Substitutions in a minibinder for YgiN

The target is quinol monooxygenase YgiN from Propionivibrio.

Target sequence: MIYVLARARVRPGCMPLALDCYRQLVPQVLAAEPGCLAYEPTADLDQGLANQEHAPDEILVVEQWRSLDDFHRHLQMPHCLAFRQQIKPYLSAGITVRILQGRLLPCHFPEESHASG

Starting binder: MPETREERRAAARIRRLARRYGFSEEEINFFIESLRVRIREAGYTVEEAERLIMAGIGVFREVRRRQ

Predicted starting complex, target first:
Amino acid sequence: MIYVLARARVRPGCMPLALDCYRQLVPQVLAAEPGCLAYEPTADLDQGLANQEHAPDEILVVEQWRSLDDFHRHLQMPHCLAFRQQIKPYLSAGITVRILQGRLLPCHFPEESHASG
Amino acid sequence: MPETREERRAAARIRRLARRYGFSEEEINFFIESLRVRIREAGYTVEEAERLIMAGIGVFREVRRRQ
């Protein structure tokens, strides 16, 4: 199980066009790639938090894959290659990715008052 | 969990449409596996999953017709 965050930085005025590219891509990924568990383009939702980061011209795709191999295969799929060419004129920079793995560490604290029965 | 009748009917509809549109058996098998993943691992109802797969088939067909 791995997670991916894919960042598309969008040129001023191009957000509707970039989103349209994702609107076409997402059904193709979810229909043809069973190794994909989630594939969701997102944008900033400003809540006024003092520690909130802001990236108003970005589309961040939140992805979940069964395996790293499934993600690597995804990058070579014809629909993904076509998408990269289609969206390129609307982006201000190349798409970047973060590839993430869960690091949940079990933590058990003994109950102090129950040690005797 | 065993496959429900509803799941089997949805898979049959997808196979019929994809074959009619000329998709290969390998492509169709990916569509069916994706249907199952949506239902069993992604929390979709059968109806939602079928609509999603059908939407993807439609986009693939549209792209092929333009080429």

All structures and binding effects described here are computed predictions, not measurements.

What happens with Ser34→Leu and Glu41→Phe in the binder's second helix, plus Val59→Leu and Val63→Thr in its third? Ser34 hydrogen-bonds to the target's Ala31 backbone, while Glu41 touches its Leu37 and salt-bridges its Arg66. Val59 rests on target Gln24, Pro27 and Gln28, the last of which Val63 grazes.

Result: Predicted affinity falls sharply, and the model cannot place the binder reliably. Losing both polar links may contribute. The starting design remains the current lead.

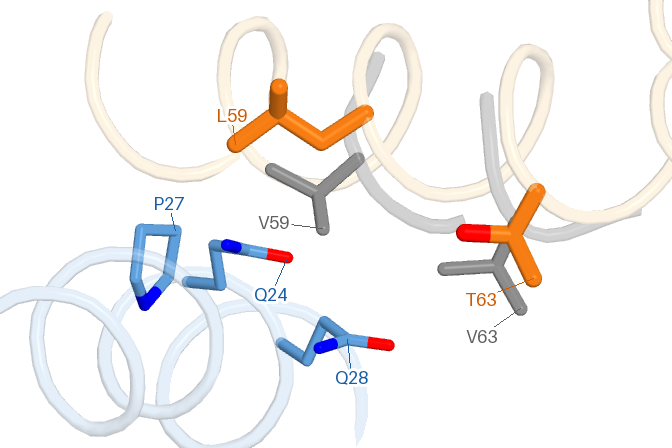
Val59→Leu and Val63→Thr overlaid on the earlier pose near target Gln24, Pro27 and Gln28, with old side chains gray, new ones orange and target residues blue. In every panel, a dashed line is a polar contact in that particular model; the text follows the consensus of the predictions, so the two can differ.

What about Ala42→Leu alone, in the second helix, where alanine only brushes target Leu37?

Result: A predicted gain makes this the current lead. Leu42 packs against target Leu37 as binder Glu41 eases off it. The longer hydrophobic side chain probably fills space that alanine leaves empty.

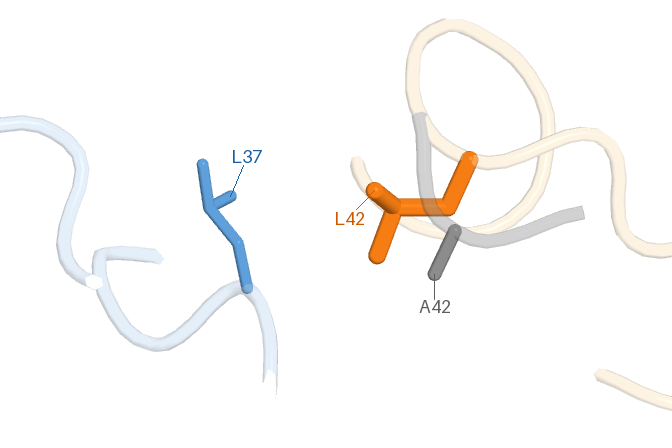
Ala42→Leu beside target Leu37.

How do Ser34→Leu, Glu41→Asp, Val59→Leu and Val63→His fare? Ser34 and Val59 hold their original contacts, Glu41 now skims target Leu37 and Arg66, and Val63 skims target Gln28.

Result: The calculation strongly disfavors this candidate and finds no dependable pose. It shares Ser34→Leu and Val59→Leu with the first, so crowding at either site is a suspect.

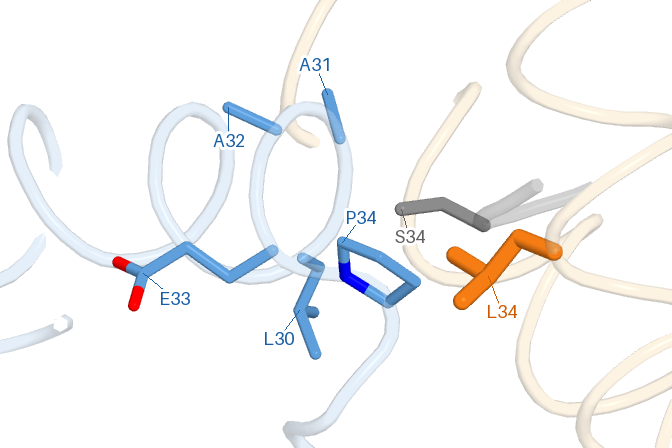
Ser34→Leu beside target Leu30 through Pro34.

Next, what of Arg38→Asn and Val59→Arg? Arg38, in the second helix, lies against target Leu30 and hydrogen-bonds to the backbone there and at Cys36. Val59 covers target Gln24, Pro27 and Gln28.

Result: The binder is far less likely to bind, by the model, and its placement is uncertain. Asparagine may be too short for those backbone bonds, or arginine too large for valine's spot.

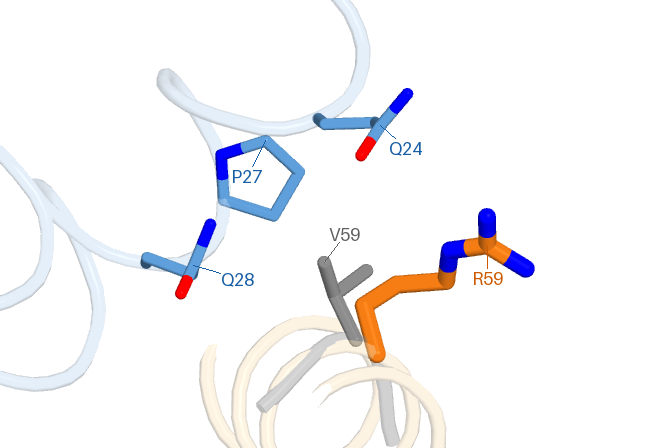
Val59→Arg overlaid on the earlier pose near target Gln24, Pro27 and Gln28.

What follows from Arg40→Gln, at a second-helix position with no lasting target contact?

Result: It scores below the current lead. Gln40 makes no steady contact either, so the interface offers no explanation.

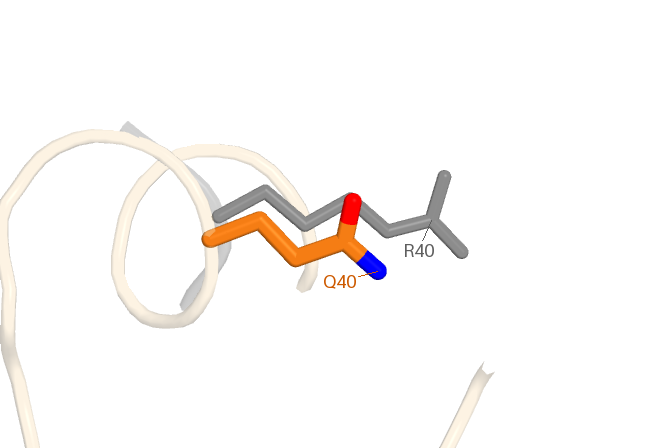
Arg40→Gln, with no target residue close enough to draw.

Where do Phe31→Val, Ser34→Ile, Val37→Glu and Gly56→Gln take the binder? In the second helix, Phe31 covers target Ala31 and Ala32, Ser34 bonds to target Ala31, and Val37 meets target Pro34. Third-helix Gly56 grazes target Pro27, Gln28 and Ala31.

Result: The predicted loss is large, with no trustworthy pose. Bulk replacing serine and glycine could keep the helices from lying close to the target.

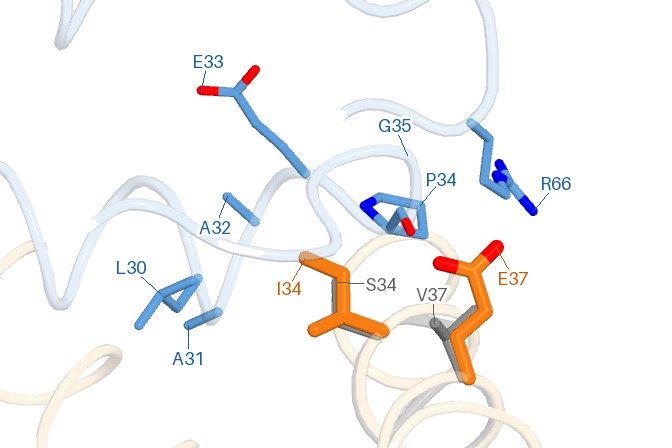
Ser34→Ile and Val37→Glu overlaid on the earlier pose near target Ala31, Pro34 and Arg66.

What do Glu33→Arg, Leu52→Asp, Val59→Leu and Phe60→Tyr do? Second-helix Glu33 touches target Pro34 and pairs with target Arg66. Along the third helix, Leu52 meets target Leu30, Val59 the patch around target Pro27, and Phe60 target Gln28, Ala32 and His79.

Result: Predicted affinity drops steeply, and no clear pose emerges. Arginine facing arginine and aspartate facing leucine are both plausible liabilities.

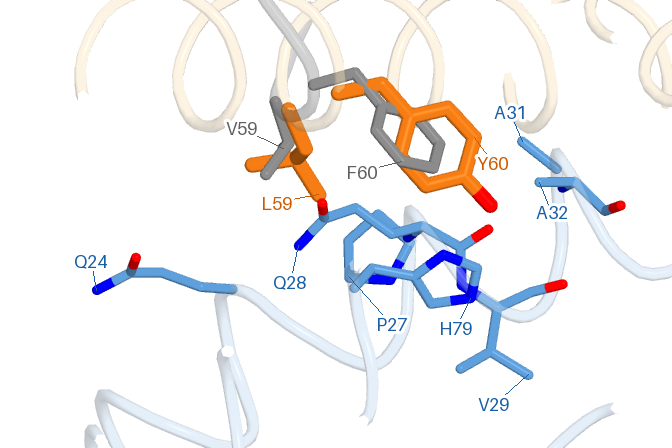
Phe60→Tyr and Val59→Leu overlaid on the earlier pose near target Pro27, Gln28 and His79.

How about Arg38→Gln, Leu42→Phe, Ile53→Leu and Val59→Glu? Arg38 bonds to the target backbone, Leu42 sits on target Leu37, third-helix Ile53 on target Ala31, and Val59 on target Gln24, Pro27 and Gln28.

Result: This candidate scores far below the current lead and cannot be positioned with confidence. Losing Arg38's reach may matter, but no substitution is isolated.

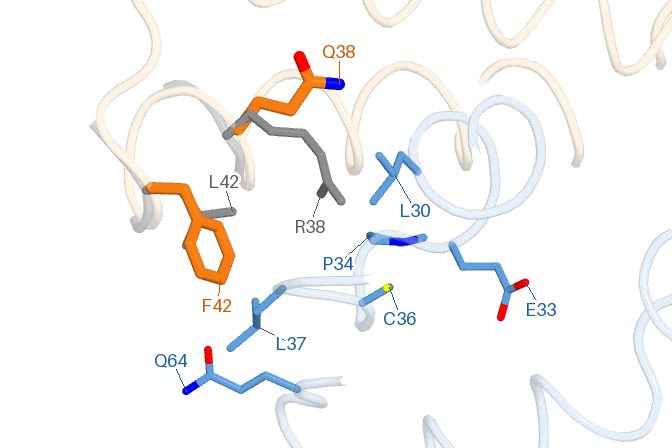
Arg38→Gln and Leu42→Phe overlaid on the earlier pose near target Leu30, Cys36 and Leu37.

What comes of Val37→Thr and Phe60→Thr? Val37 rests on target Pro34, and the Phe60 ring on target Gln28, Ala32 and His79.

Result: The calculation favors the pair, which becomes the current lead. Thr37 hydrogen-bonds to the target's Pro34 backbone and to its Arg66, while Thr60 only grazes target Gln28. Adding a hydroxyl at valine's size may help, as may removing the ring, and the two effects cannot be separated.

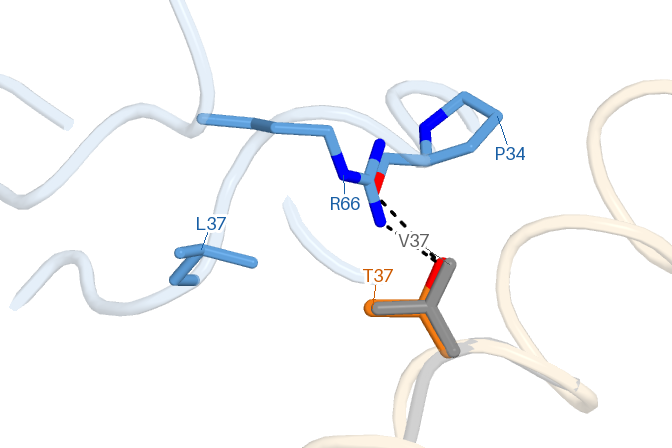
Val37→Thr beside target Pro34, Leu37 and Arg66.

What happens with Phe31→Asn and Ile53→Leu? Both original residues press on target Ala31, and Phe31 also covers target Ala32.

Result: Binding becomes much less likely, by the model, with no settled pose. Small, polar asparagine probably covers the alanines poorly, though leucine's different branching could also interfere.

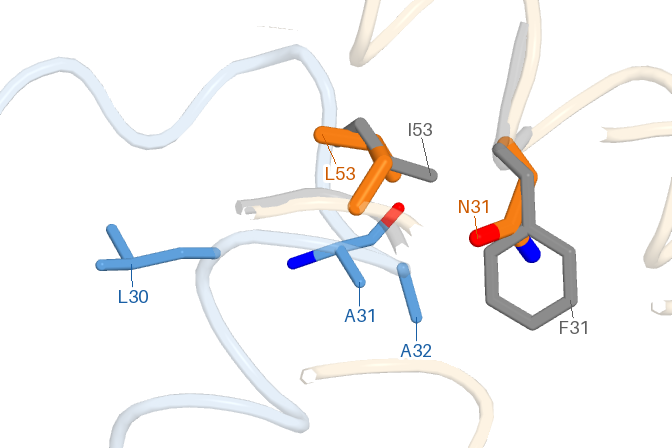
Phe31→Asn and Ile53→Leu overlaid on the earlier pose near target Leu30, Ala31 and Ala32.

And Thr37→Arg with Leu42→Ala? Thr37 bonds to target Pro34 and Arg66, and Leu42 packs against target Leu37.

Result: A large predicted loss follows. Arg37 touches target Pro34 and Arg66, bringing positive charges together, and Ala42 has no steady contact. Repulsion and lost packing likely outweigh a bond gained between binder Arg38 and the target's Leu30 backbone.

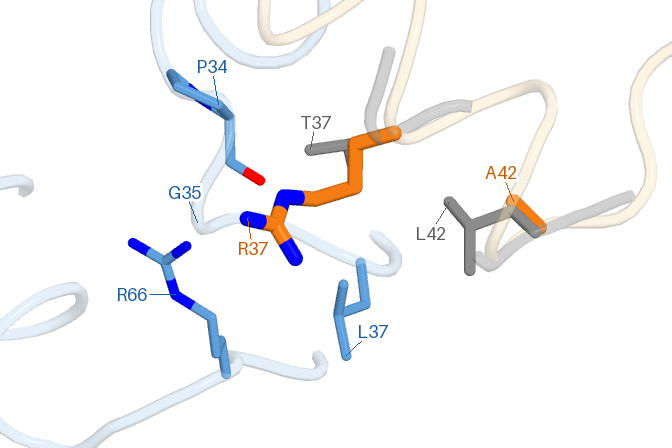
Thr37→Arg and Leu42→Ala near target Pro34, Leu37 and Arg66.

How does the second helix take Phe30→Tyr and Leu42→His? Phe30 lies on target Pro34, and Leu42 on target Leu37.

Result: Predicted affinity falls a long way. Yet both contacts persist, His42 adds a bond to the target's Leu37 backbone, and binder Arg38 gains backbone bonds to target Leu30 and Glu33. The contacts do not explain the loss, although burying polar groups may carry a cost.

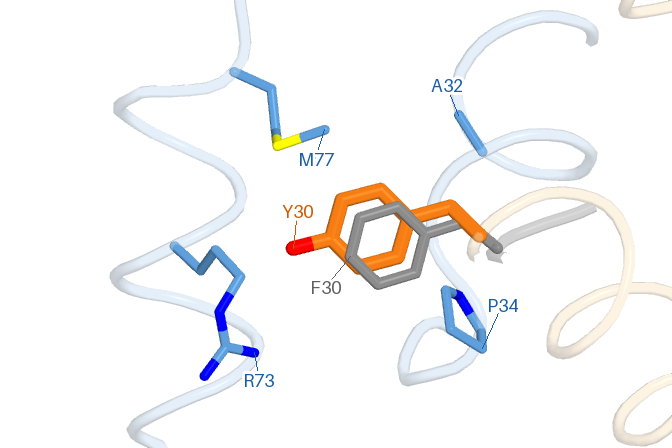
Phe30→Tyr near target Ala32, Pro34, Arg73 and Met77.

What about Leu52→Tyr and Gly56→Lys in the third helix? Leu52 touches target Leu30, and Gly56 skims target Pro27, Gln28 and Ala31.

Result: The pair is heavily disfavored by the calculation, which yields no reliable pose. As with glutamine earlier, a long side chain at binder position 56 may simply lack room.

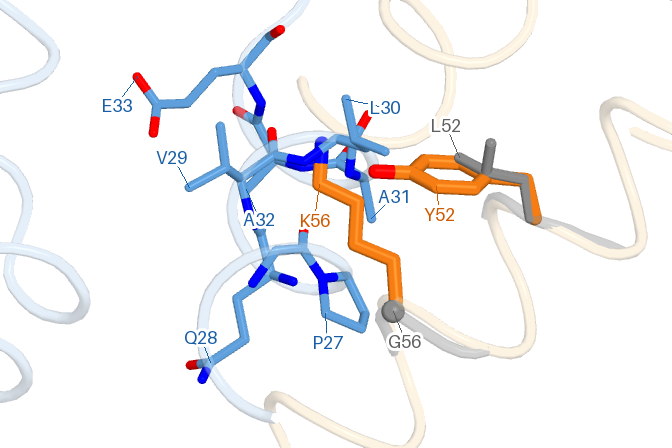
Leu52→Tyr and Gly56→Lys overlaid on the earlier pose near target Pro27, Leu30 and Ala31.

What do Tyr21→Leu, Thr37→Val, Tyr44→Met and Ala55→His bring? Tyr21 in the first helix and Tyr44 in a loop have no steady target contact. Thr37 bonds to target Pro34 and Arg66, and third-helix Ala55 brushes target Pro27.

Result: Predicted affinity rises, and this becomes the current lead. His55 packs on target Pro27, Val37 trades hydrogen bonds for packing on target Pro34, and Leu21 and Met44 remain out of contact. Binder Glu33 regains its salt bridge to target Arg66, and Arg38 its bond to target Leu30. A ring against proline plausibly helps, but the credit cannot be assigned. Thr37's bonds appear dispensable.

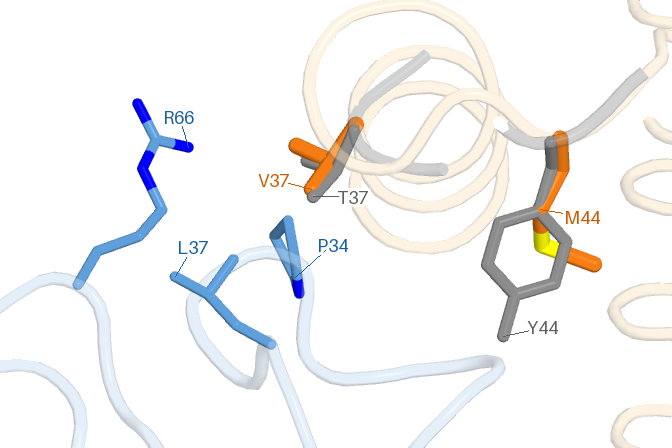
Thr37→Val and Tyr44→Met, with target Pro34, Leu37 and Arg66.

How do Asn29→Asp, Thr60→Leu, Val63→Glu and Gln67→Arg fare? Second-helix Asn29 has no regular contact, Thr60 and Val63 now both pack on target Gln28, and terminal Gln67 grazes target Ala82.

Result: The candidate scores below the current lead. Leu60 touches target Gln28 and His79, Glu63 only skims target Gln24 and Gln28, and neither Asp29 nor Arg67 holds a contact. Binder Val59 loses its packing on target Gln24 and Pro27, suggesting that this end of the helix sits less snugly.

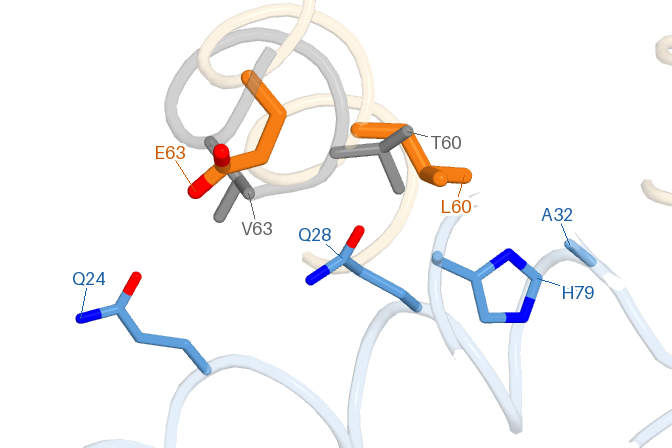
Thr60→Leu and Val63→Glu near target Gln24, Gln28 and His79.

What follows from Arg38→Lys, Glu41→Lys, Leu42→Arg and Leu52→Ile? Arg38 bonds to target Leu30 and Cys36, Glu41 salt-bridges target Arg66, Leu42 meets target Leu37, and Leu52 meets target Leu30.

Result: This is a predicted loss. Lys38 keeps the contacts with target Leu30 but not Cys36, and Lys41 gives up the salt bridge, just grazing target Leu37. Arg42 packs and hydrogen-bonds at target Leu37, Ile52 retains leucine's contact, and binder Ser34 stops packing on target Ala31. The missing polar links are a likely cause.

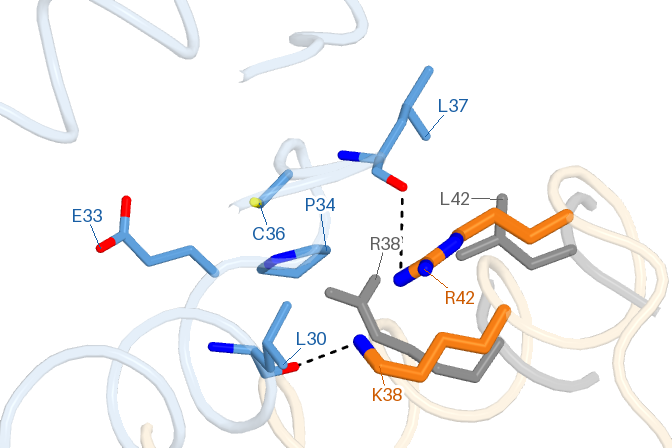
Arg38→Lys and Leu42→Arg near target Leu30, Cys36 and Leu37.

What of Phe30→Leu, Phe31→Leu, Glu41→Gln and Leu42→Tyr? The phenylalanines cover target Pro34, Ala31 and Ala32, Glu41 pairs with target Arg66, and Leu42 touches target Leu37.

Result: The model makes binding far less likely and leaves the pose unresolved. Removing the rings and the charge together may take away too much support.

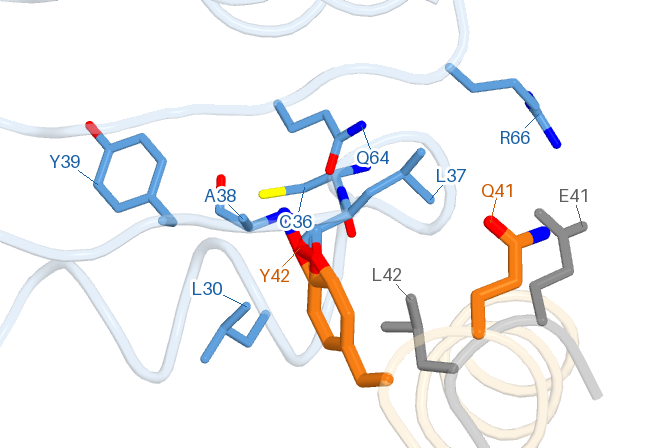
Leu42→Tyr and Glu41→Gln near target Leu37, Gln64 and Arg66.

What happens with Val37→Ile, Glu41→Asp, Ile53→Val and Val59→Met? In that order, the original residues meet the target at Pro34, Arg66, Ala31 and the patch around Pro27.

Result: The predicted loss is severe, without a credible pose. Each substitution preserves chemical character but alters length, which suggests that exact fit matters.

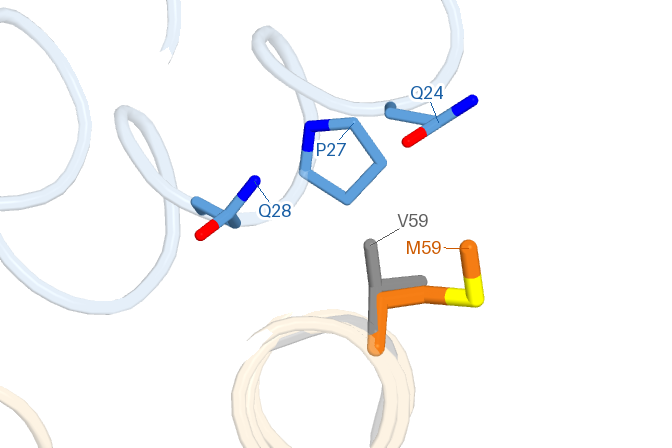
Val59→Met overlaid on the earlier pose near target Gln24, Pro27 and Gln28.

What does Ser34→Glu do alone? Ser34 bonds to the target's Ala31 backbone and nestles against its Ala31 and Pro34.

Result: Predicted affinity plunges, and the binder has no dependable placement. Here a single substitution is responsible. Like leucine and isoleucine, glutamate is larger than serine and lacks its hydroxyl, so the site probably needs a small hydrogen-bond donor.

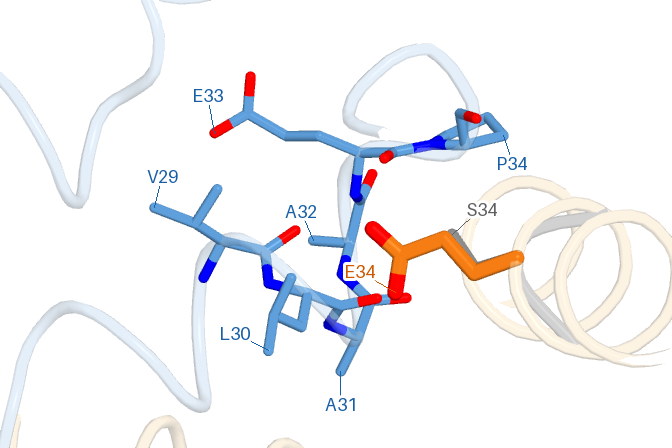
Ser34→Glu overlaid on the earlier pose near target Leu30, Ala31 and Pro34.

The best design overall carries Tyr21→Leu, Ala42→Leu, Tyr44→Met, Ala55→His and Phe60→Thr. It scores far above the starting binder, with a confidently predicted interface.

Final binder: MPETREERRAAARIRRLARRLGFSEEEINFFIESLRVRIRELGMTVEEAERLIMHGIGVTREVRRRQ

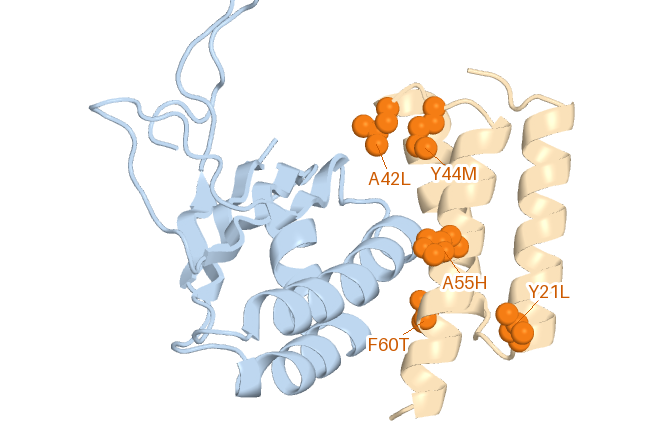
The final complex, with the target pale blue, the binder pale orange and side chains that differ from the start as orange spheres.

The predictions favor two binder helices fitted closely against the target's Gln24 to Leu37 stretch. On the second helix, they favor small Ser34 and long Arg38 for backbone hydrogen bonds, Phe30 and Phe31 over the target's proline and alanines, and acidic Glu33 and Glu41 toward target Arg66. Valine or threonine suits position 37, and leucine suits position 42, the only gain traced to a single substitution.

On the third helix, the favored design places hydrophobic Leu52 and Ile53 on target Leu30 and Ala31, His55 on target Pro27, and compact Val59, Thr60 and Val63 around target Gln28, while keeping Gly56.

The calculations argue against enlarging binder positions 34, 56 or 59, putting positive charge near target Arg66, or replacing Arg38 or Arg40. Apart from the cases of Ser34 and Arg40, these cautions rest on combined substitutions and are less certain.